A binder for this site must cover exposed methionine, proline and aromatic side chains while accommodating the charged groups scattered among them. Burying nonpolar surface is favorable, but taking water from a charge is costly unless a polar partner replaces it. The target is a Cupin 2 conserved barrel domain-containing protein from unclassified Chloroflexota, and the binder is an antibody Fv. All structures and effects on binding here are computed, and none is measured.

Target sequence: MPGLMKKNLDAPDETMSYPDGSRAQMLALGESFVARSTLLPGWSWDTQVRRYGGGPSCPMTHREYVVSGRIRYVFDDGSEAEAQPGDHLLIPPGHRGAVIGGEPCVLLDW

Starting design: VH: EVQLVQSGAEVKKPGESLRISCKGSGYEFTVGSITWVRQMPGKGLEWMGRIGTKNSNTNYSPSFQGHVTISADKSISTAYLQWSSLKASDTAMYYCARLFWFDFIGIDYWGQGTLVTVSS VL: DIQMTQSPSSLSASVGDRVTITCRASQSIGHNLNWYQQKPGKAPKLLIYAAKYRESGVPSRFSGSGSGTDFTLTISSLQPEDFATYYCQQSYFFLVYTFGQGTKVEIK

Predicted complex (target, then binder):
């Protein structure tokens, strides 16, 4: 018999919208969460988050999977990394993302 | 300069209704959310609930679900906290505060507080 | 529910003392913990976000550390203006926020 909890990110508990139309759909599942971000071409921390009061860089650790598209991260120490579909990342605090290329970047975070 | 300005202090009697307000300025009001925090005299901070200011989605602390209503009017950059029937135990300071998107950046701007006194 | 427990609930210290306040979460919250200072009659003020980052304008004598379930706020050299109540707050579960019960710091 199921103790199964099932939710779908297409019916999220919360959607956080960016000014450019990018979004993050989020679910709470028990004591955890999962998020799917759909970041449009041209999306960056600087244009969509920092400009609106979100600070100079993201202070959180992210466990992340790139579903599609490409994204570049710049870290507070000046280092950079690019990520592509299939990459599974543990991203330290002090990062700024920017979508690369003309395709949306779709990410899963937990 | 980001500001959250709350409506003035209220003195009410049990059973009366009340709506207090929180007006945001100096930022795009529809980015993020507004939360309400209660502080009873001599007590700590209690999270009451939040409202996403773009879509009006609300979430309430279990302790406050059904006891208050949180709403917003984004056309005037204002959030509201409302009681349909006040109780003496609602006597407290009420703060509104801004929550940025994922809330992991912390509550960075707070209103000045609205003191609500409910007594016979 | 993620419960936040602060220790101690109150303390008295002298100007210049090192003060340490702890906060424990009932489950791992990673680095998703914030610290607030509240002076009498004033709204709370964000001091530390994401466990260790000082908010703009916060003096360097304030520092935060920890991850997972155990977190610490340290005031390296207590000043008279630091008399206040300090709260931790979890931000891991984006739909629900939980404050610790507070730690009152009194200056001798």
């Amino acid at each position: 018999m199921p103790g199964l909890m099932k939710k779908n990110l297409d019916a999220p508990d919360e959607t956080m919208s960016y000014p450019d139309g990018s979004r993050a759909q989020m679910l709470a599942l028990g004591e955890s969460f999962v998020a799917r971000s759909t970041l449009l071409p041209g999306w960056s921390w600087d244009t969509q988050v920092r400009r609106y009061g979100g600070g100079p860089s993201c202070p959180m650790t992210h466990r992340e999977y790139v579903v599609s598209g490409r994204i570049r991260y710049v870290f507070d120490d000046g280092s950079e990394a690019e990520a592509q579909p299939g990459d599974h990342l543990l991203i330290p605090p002090g990062h700024r993302g920017a979508v690369i290329g003309g395709e949306p970047c779709v990410l899963l975070d937990w | 300069e980001v500001q959250l300005v709350q409506s003035g202090a209220e003195v009410k009697k049990p059973g009366e209704s009340l709506r207090i307000s929180c007006k945001g300025s100096g930022y795009e009001f529809t980015v993020g959310s507004i939360t309400w925090v209660r502080q009873m005299p001599g007590k700590g901070l209690e999270w009451m609930g939040r409202i996403g200011t773009k879509n009006s989605n609300t979430n309430y602390s279990p302790s406050f679900q059904g006891h208050v209503t949180i709403s917003a009017d984004k056309s005037i950059s204002t959030a509201y906290l409302q009681w349909s029937s006040l109780k003496a135990s609602d006597t407290a300071m009420y703060y509104c505060a801004r929550l940025f998107w994922f809330d992991f950046i912390g509550i960075d701007y707070w209103g000045q507080g609205t003191l609500v006194t409910v007594s016979s | 529910d993620i419960q936040m427990t602060q220790s101690p609930s109150s303390l008295s210290a002298s100007v210049g003392d090192r003060v340490t306040i702890t906060c424990r979460a009932s489950q791992s919250i990673g680095h998703n913990l914030n610290w607030y200072q509240q002076k009498p009659g004033k709204a709370p003020k964000l001091l530390i976000y994401a466990a260790k980052y000082r908010e703009s304008g916060v003096p360097s004598r304030f520092s935060g550390s920890g991850s997972g379930t155990d977190f610490t706020l340290t005031i390296s050299s207590l000043q008279p203006e630091d008399f206040a109540t300090y709260y931790c707050q979890q931000s891991y579960f984006f739909l629900v926020y939980t404050f610790g019960q507070g730690t009152k710091v009194e200056i001798k």

Numbering runs sequentially along each chain. Binder residues carry VH or VL, and unlabelled residues belong to the target. Each mutant is built on, and compared with, the incumbent, the best design so far.

## Mutant 1: CDR-H3 and CDR-L3

VH R98S with VL F93V ranks worse than the starting design. In that design, VH Arg98 grazes Tyr52 and Gly53, while VL Phe93 lies against Ala28 and Glu31. The mutant yields no reliable pose, so its contacts cannot be read and neither edit can be singled out.

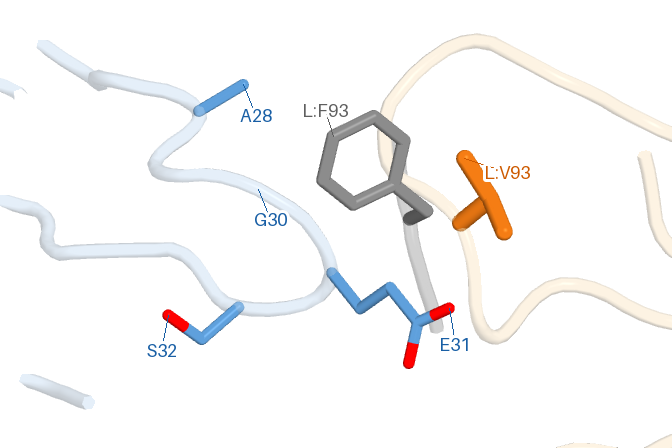
VL F93V is shown near Ala28, Glu31 and Ser32, with the old side chain gray, the new one orange and target residues blue. Throughout, dashed lines are the polar contacts of just the one model drawn; a bond that most other predictions lack is treated as absent in the text.

## Mutant 2: CDR-H1 and CDR-H2

VH S33F with VH K54S is predicted to bind far better. VH Ser33 has no steady contact, whereas phenylalanine packs against Glu14. VH position 54 only brushes Ser17 with either residue. VH Asn57 and VH Asn59 gain hydrogen bonds to Glu14, though a few packing contacts elsewhere disappear. Enclosing this glutamate while supplying polar partners plausibly helps, but the edits are not tested separately. Both enter the incumbent.

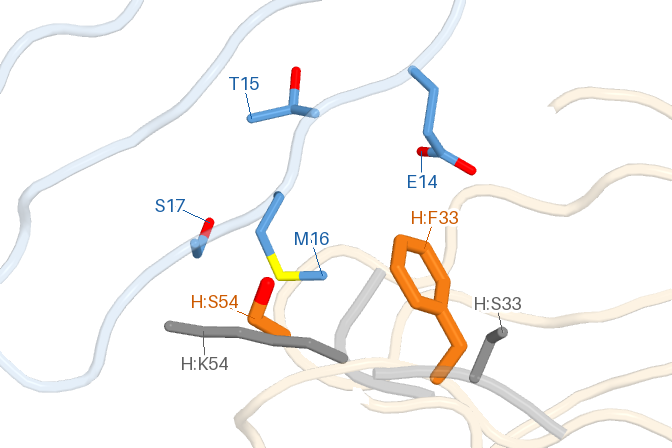
VH S33F and VH K54S are shown with Glu14, Thr15, Met16 and Ser17.

## Mutant 3: CDR-L3

VL L95V ranks far lower. Leucine packs against Asp13, while the shorter valine loses that contact and just reaches Ala28. VH Trp101 also leaves Val49. Valine stays hydrophobic, so reach and shape probably matter here.

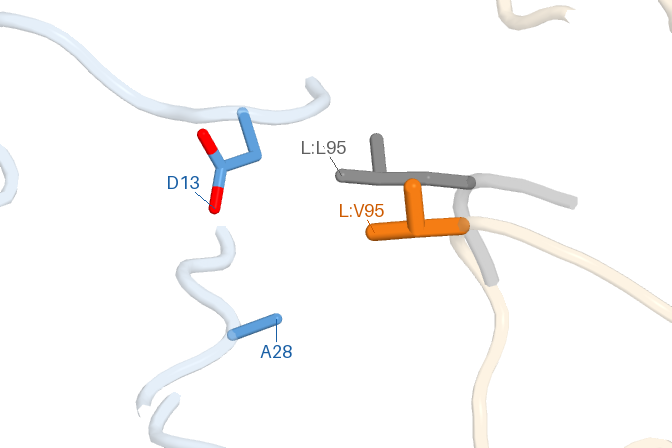
VL L95V is shown with Asp13 and Ala28.

## Mutant 4: CDR-H3

Together, VH F102L and VH D108Y are expected to reduce affinity. Leucine keeps the phenylalanine's partners, Glu14, Met16 and Met26, and VH position 108 makes no steady contact before or after. The contacts do not explain the loss.

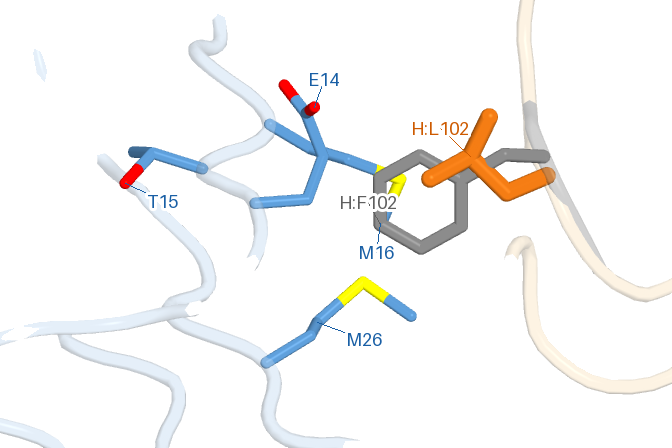
VH F102L is shown with Glu14, Met16 and Met26.

## Mutant 5: CDR-H3

VH F102G ranks worse. Removing the ring gives up packing on Glu14 and Met26 and leaves only a faint touch on Met16. VH Phe104 also loses Trp45. The flexible methionines appear to favor a large nonpolar neighbor.

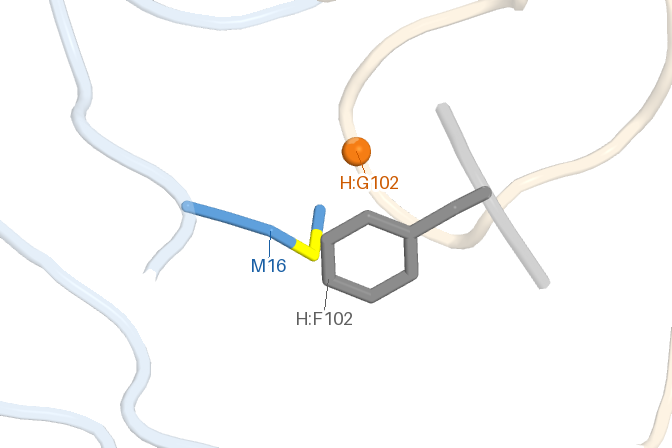
VH F102G is shown beside Met16, with the old binder laid onto the new pose.

## Mutant 6: CDR-H2 and CDR-H3

With VH N57G and VH I105V, the design is predicted to bind worse. Glycine forfeits the asparagine's hydrogen bond to Glu14. Valine packs on Pro59 and Met60, where isoleucine only skims Gly54, but VL Tyr92 loses its hydrogen bond to the Glu31 backbone. The polar losses may outweigh the added packing.

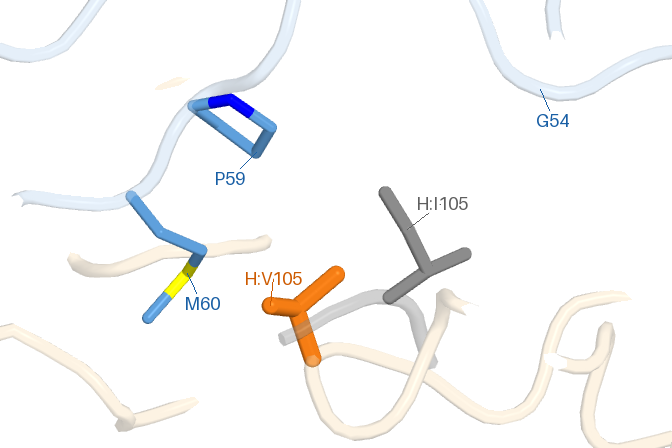
VH I105V is shown with Gly54, Pro59 and Met60.

## Mutant 7: CDR-L1

VL G30R ranks higher and becomes the incumbent. Glycine has no steady contact, but arginine reaches far enough to hydrogen-bond to the backbone of Trp110. VL Phe93 also gains packing on Glu31. These additions seem to outweigh the nearby like charge of Arg63 and several losses, including the bond from VH Asn57 to Glu14.

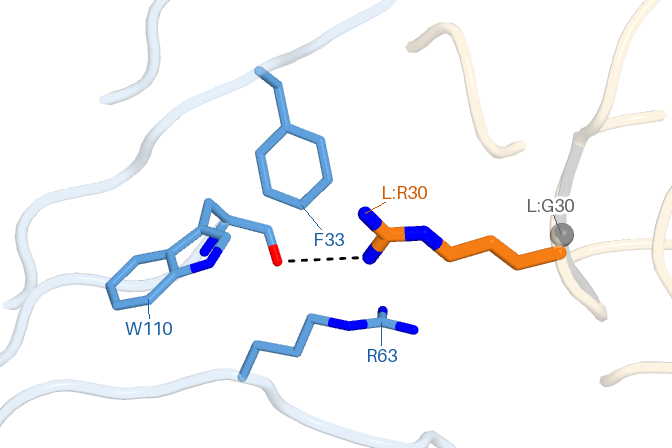
VL G30R is shown with Phe33, Arg63 and Trp110.

## Mutant 8: CDR-H3 and CDR-L1

VH W101F with VL H31E ranks about the same, so the incumbent stays. Phenylalanine keeps the tryptophan's packing on Met16 and Tyr18 and adds Val49. VL His31 packs on Met60 and Thr61 and bonds to the Thr61 backbone, whereas glutamate merely grazes Thr61. The changes may cancel, or both may matter little.

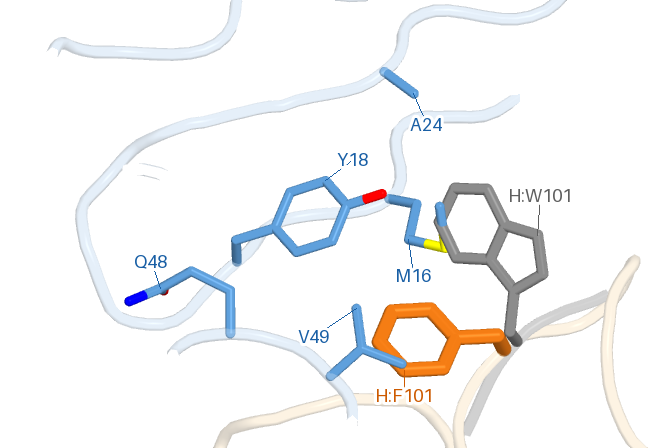
VH W101F is shown with Met16, Tyr18 and Val49.

## Mutant 9: CDR-H3 and CDR-L1

VH W101T and VL Q27N leave predicted binding essentially unchanged. Threonine retains Met16 but loses Tyr18. At VL position 27, packing on Glu31 gives way to a hydrogen bond, and VH Asn57 regains its bond to Glu14. In this combination, the large indole seems dispensable.

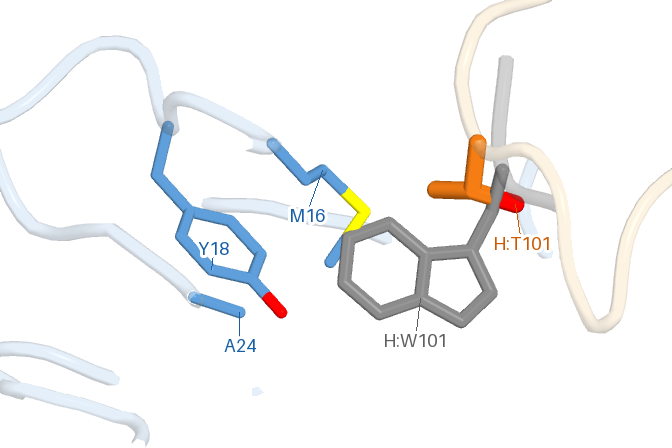
VH W101T is shown with Met16, Tyr18 and Ala24.

## Mutant 10: CDR-L1 and CDR-L3

The pair VL N32Y and VL L95W ranks lower. Tyrosine adds Phe33 to the asparagine's contact with Met60, while tryptophan packs on Ala28 just as leucine does. The extra contacts do not account for the decline, though the bulky indole may fit poorly.

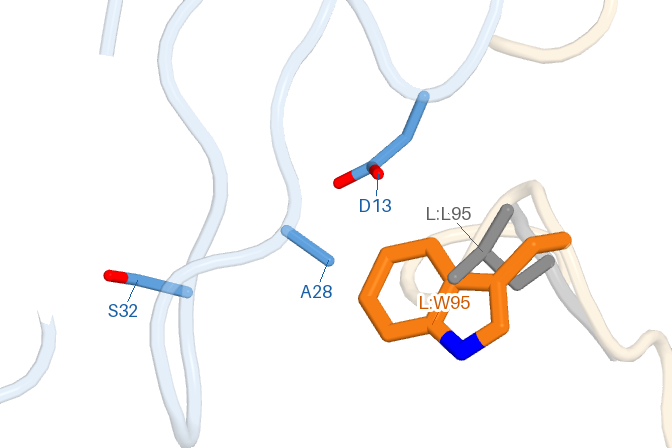
VL L95W is shown with Asp13, Ala28 and Ser32.

## Mutant 11: CDR-H1 and CDR-H3

VH V31Y with VH F100L is expected to enhance affinity, and both edits are carried forward. Valine packs only on Pro19. Tyrosine also reaches Met16, Gln48 and Tyr52 and hydrogen-bonds to the Gln48 backbone, as suits a broad ring with a polar tip. At VH position 100, leucine rests on Gly53 in place of the phenylalanine's Val49 and Tyr52. The smaller residue may make room for the tyrosine, but the gain belongs to the pair.

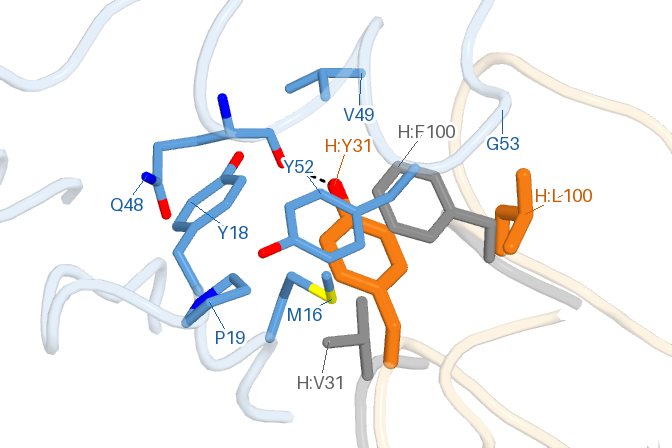
VH V31Y and VH F100L are shown with Met16, Pro19, Gln48, Val49, Tyr52 and Gly53.

## Mutant 12: CDR-H3 and CDR-L2

VH D103G with VL Y53W is predicted to bind far worse. Either VL ring packs on Pro59, and glycine gives up only the aspartate's light touch on Met60. Other contacts rearrange, however: VH Tyr31 loses packing on Gln48, VH Leu100 on Gly53 and VH Phe104 on Trp45. Glycine's backbone freedom may let CDR-H3 shift.

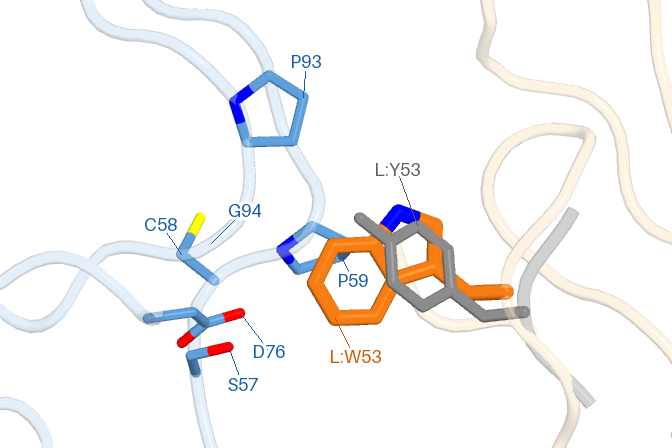
VL Y53W is shown with Pro59, Asp76 and Pro93.

## Mutant 13: CDR-H1 and CDR-H3

VH E28D with VH W101F ranks level with the incumbent. Both acids lie against Tyr52, and phenylalanine keeps Met16 while adding Val49. These conservative edits preserve the existing contacts and bring no evident advantage.

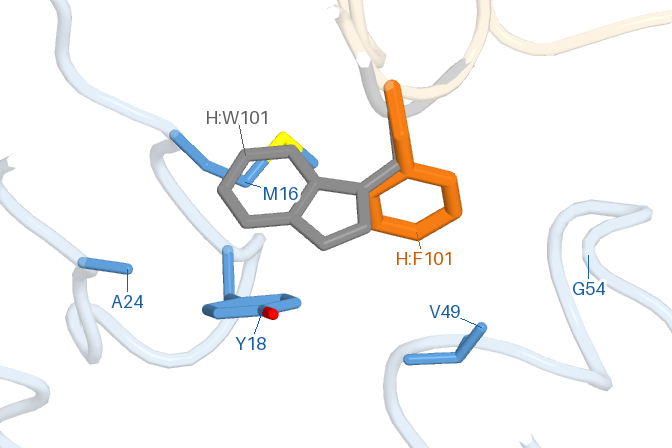
VH W101F is shown with Met16, Tyr18 and Val49.

## Mutant 14: CDR-H2 and CDR-L2

For VH G52N with VL Y53W, the ranking holds steady. Where glycine has no steady contact, asparagine hydrogen-bonds to Glu14 and the Thr15 backbone. VH Asn59 and VH Phe102 lose Glu14, so the glutamate largely exchanges partners. Tryptophan keeps Pro59, and its tolerance here points toward VH D103G as the problem in mutant 12.

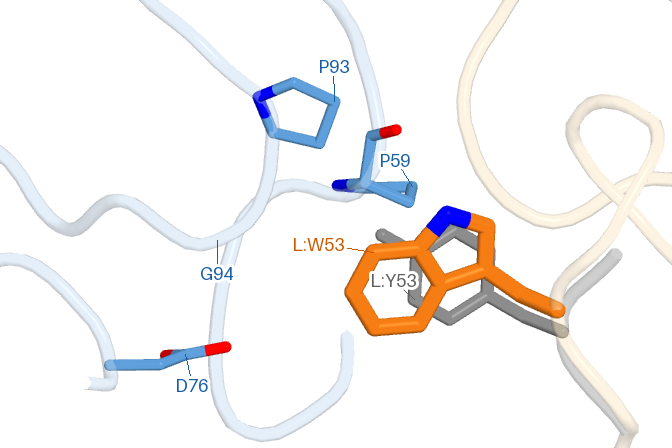
VL Y53W is shown with Pro59, Pro93 and Gly94.

## Mutant 15: CDR-H2 and CDR-L1

Combining VH G52N with VL N32Y makes no appreciable difference to predicted affinity. The new asparagine again bonds to Glu14 and Thr15 as VH Asn59 lets go. Tyrosine turns a faint contact with Met60 into packing on Phe33 and Met60, while VH Phe102 loses Glu14 and Met26. This casts suspicion on VL L95W in mutant 10, although the backgrounds differ.

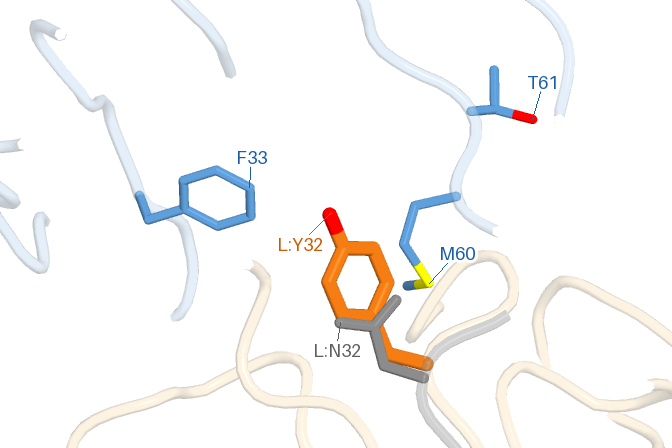
VL N32Y is shown with Phe33, Met60 and Thr61.

## Mutant 16: CDR-H3

VH W101F with VH D103G ranks worse. Phenylalanine adds Tyr18 and Val49 to Met16, and glycine again has no steady contact. VH Leu100 leaves Gly53, and VH Phe104 leaves Trp45 and Pro59. Since VH W101F is tolerated in other pairs, the likelier cause is losing VH Asp103, which may shape the loop.

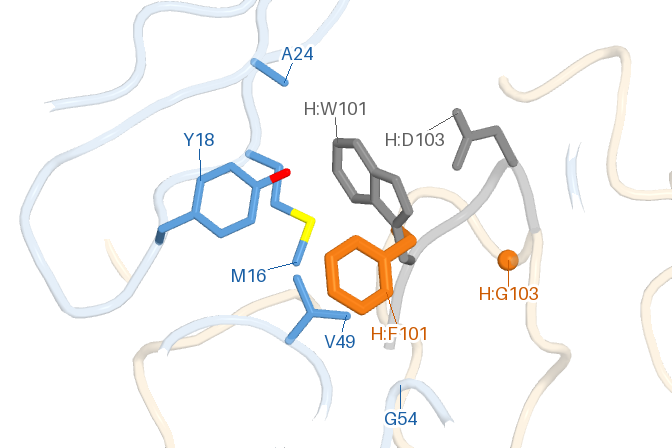
VH W101F and VH D103G are shown with Met16, Tyr18 and Val49.

## Mutant 17: CDR-H3

VH W101I with VH I105T is predicted to bind about as well as the incumbent. Isoleucine replaces the indole against Met16, and threonine reaches Gly54 from a position that had no steady contact. Once again, Met16 accepts a smaller partner at VH position 101.

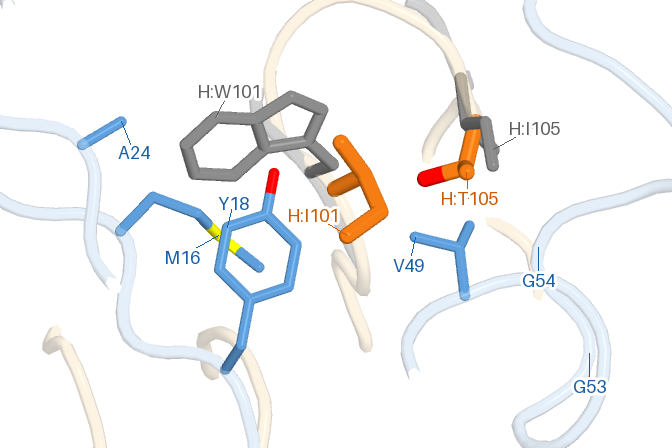
VH W101I and VH I105T are shown with Met16, Gly53 and Gly54.

## Mutant 18: CDR-H1 and CDR-L3

VH G32R with VL Y92F is expected to reduce affinity. Either VL ring packs on Phe33. Glycine only skims Met16, while arginine bonds to the backbones of Tyr52 and Gly53. Its neighbor VH Tyr31, however, loses Met16 and both its packing and its hydrogen bond at Gln48. The arginine may be displacing a more useful interaction.

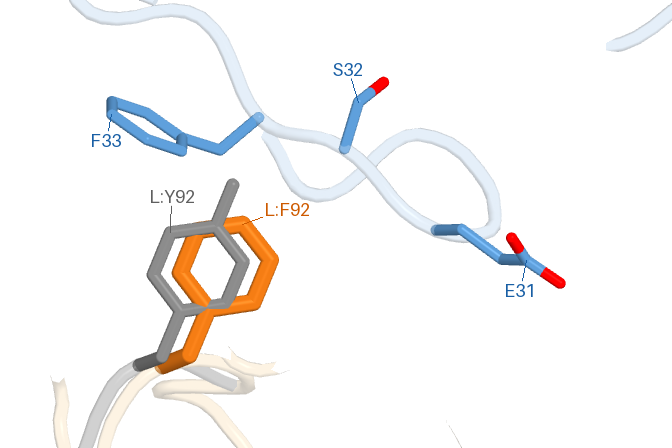
VL Y92F is shown with Glu31, Ser32 and Phe33.

## The final design

The best design is mutant 11, carrying VH V31Y, S33F, K54S and F100L together with VL G30R. It ranks far better than the start, and its predicted interface is confident.

Final sequence: VH: EVQLVQSGAEVKKPGESLRISCKGSGYEFTYGFITWVRQMPGKGLEWMGRIGTSNSNTNYSPSFQGHVTISADKSISTAYLQWSSLKASDTAMYYCARLLWFDFIGIDYWGQGTLVTVSS VL: DIQMTQSPSSLSASVGDRVTITCRASQSIRHNLNWYQQKPGKAPKLLIYAAKYRESGVPSRFSGSGSGTDFTLTISSLQPEDFATYYCQQSYFFLVYTFGQGTKVEIK

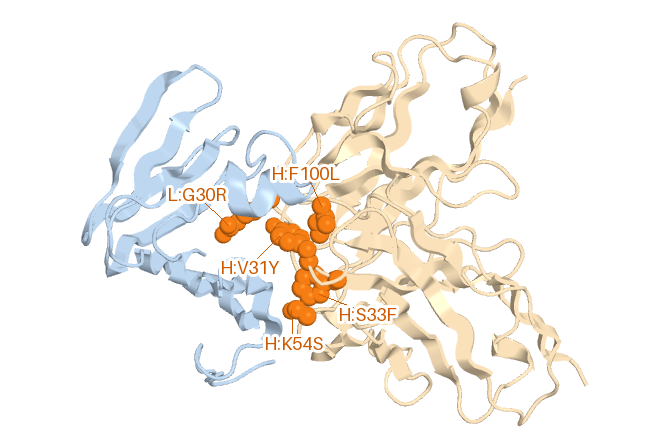
The whole final complex has the target in pale blue, the binder in pale orange and side chains that differ from the start as orange spheres.

## What the target wants

The predictions favor surrounding Glu14 with both packing and polar partners: rings from VH Phe33, VH Phe102 and VL Phe94, a salt bridge from VH Arg50 and a hydrogen bond from VH Asn59. They favor tyrosine at VH position 31, paired with VH Leu100, to span Met16, Pro19, Gln48 and Tyr52. VL position 30 suits an arginine that reaches the Trp110 backbone, and VL position 95 suits leucine against Asp13 and Ala28. Aromatic VH Phe104, VL Tyr49 and VL Tyr53 cover Pro59, although none is tested with a nonaromatic replacement. VH position 101 is permissive, with every variant tried keeping Met16.

The predictions disfavor shortening VL Leu95 and removing the VH Phe102 ring. Less certainly, because the edits come in pairs, they disfavor tryptophan at VL position 95, glycine at VH position 103 and arginine at VH position 32. Added contacts tend to bring no predicted gain when they displace existing ones.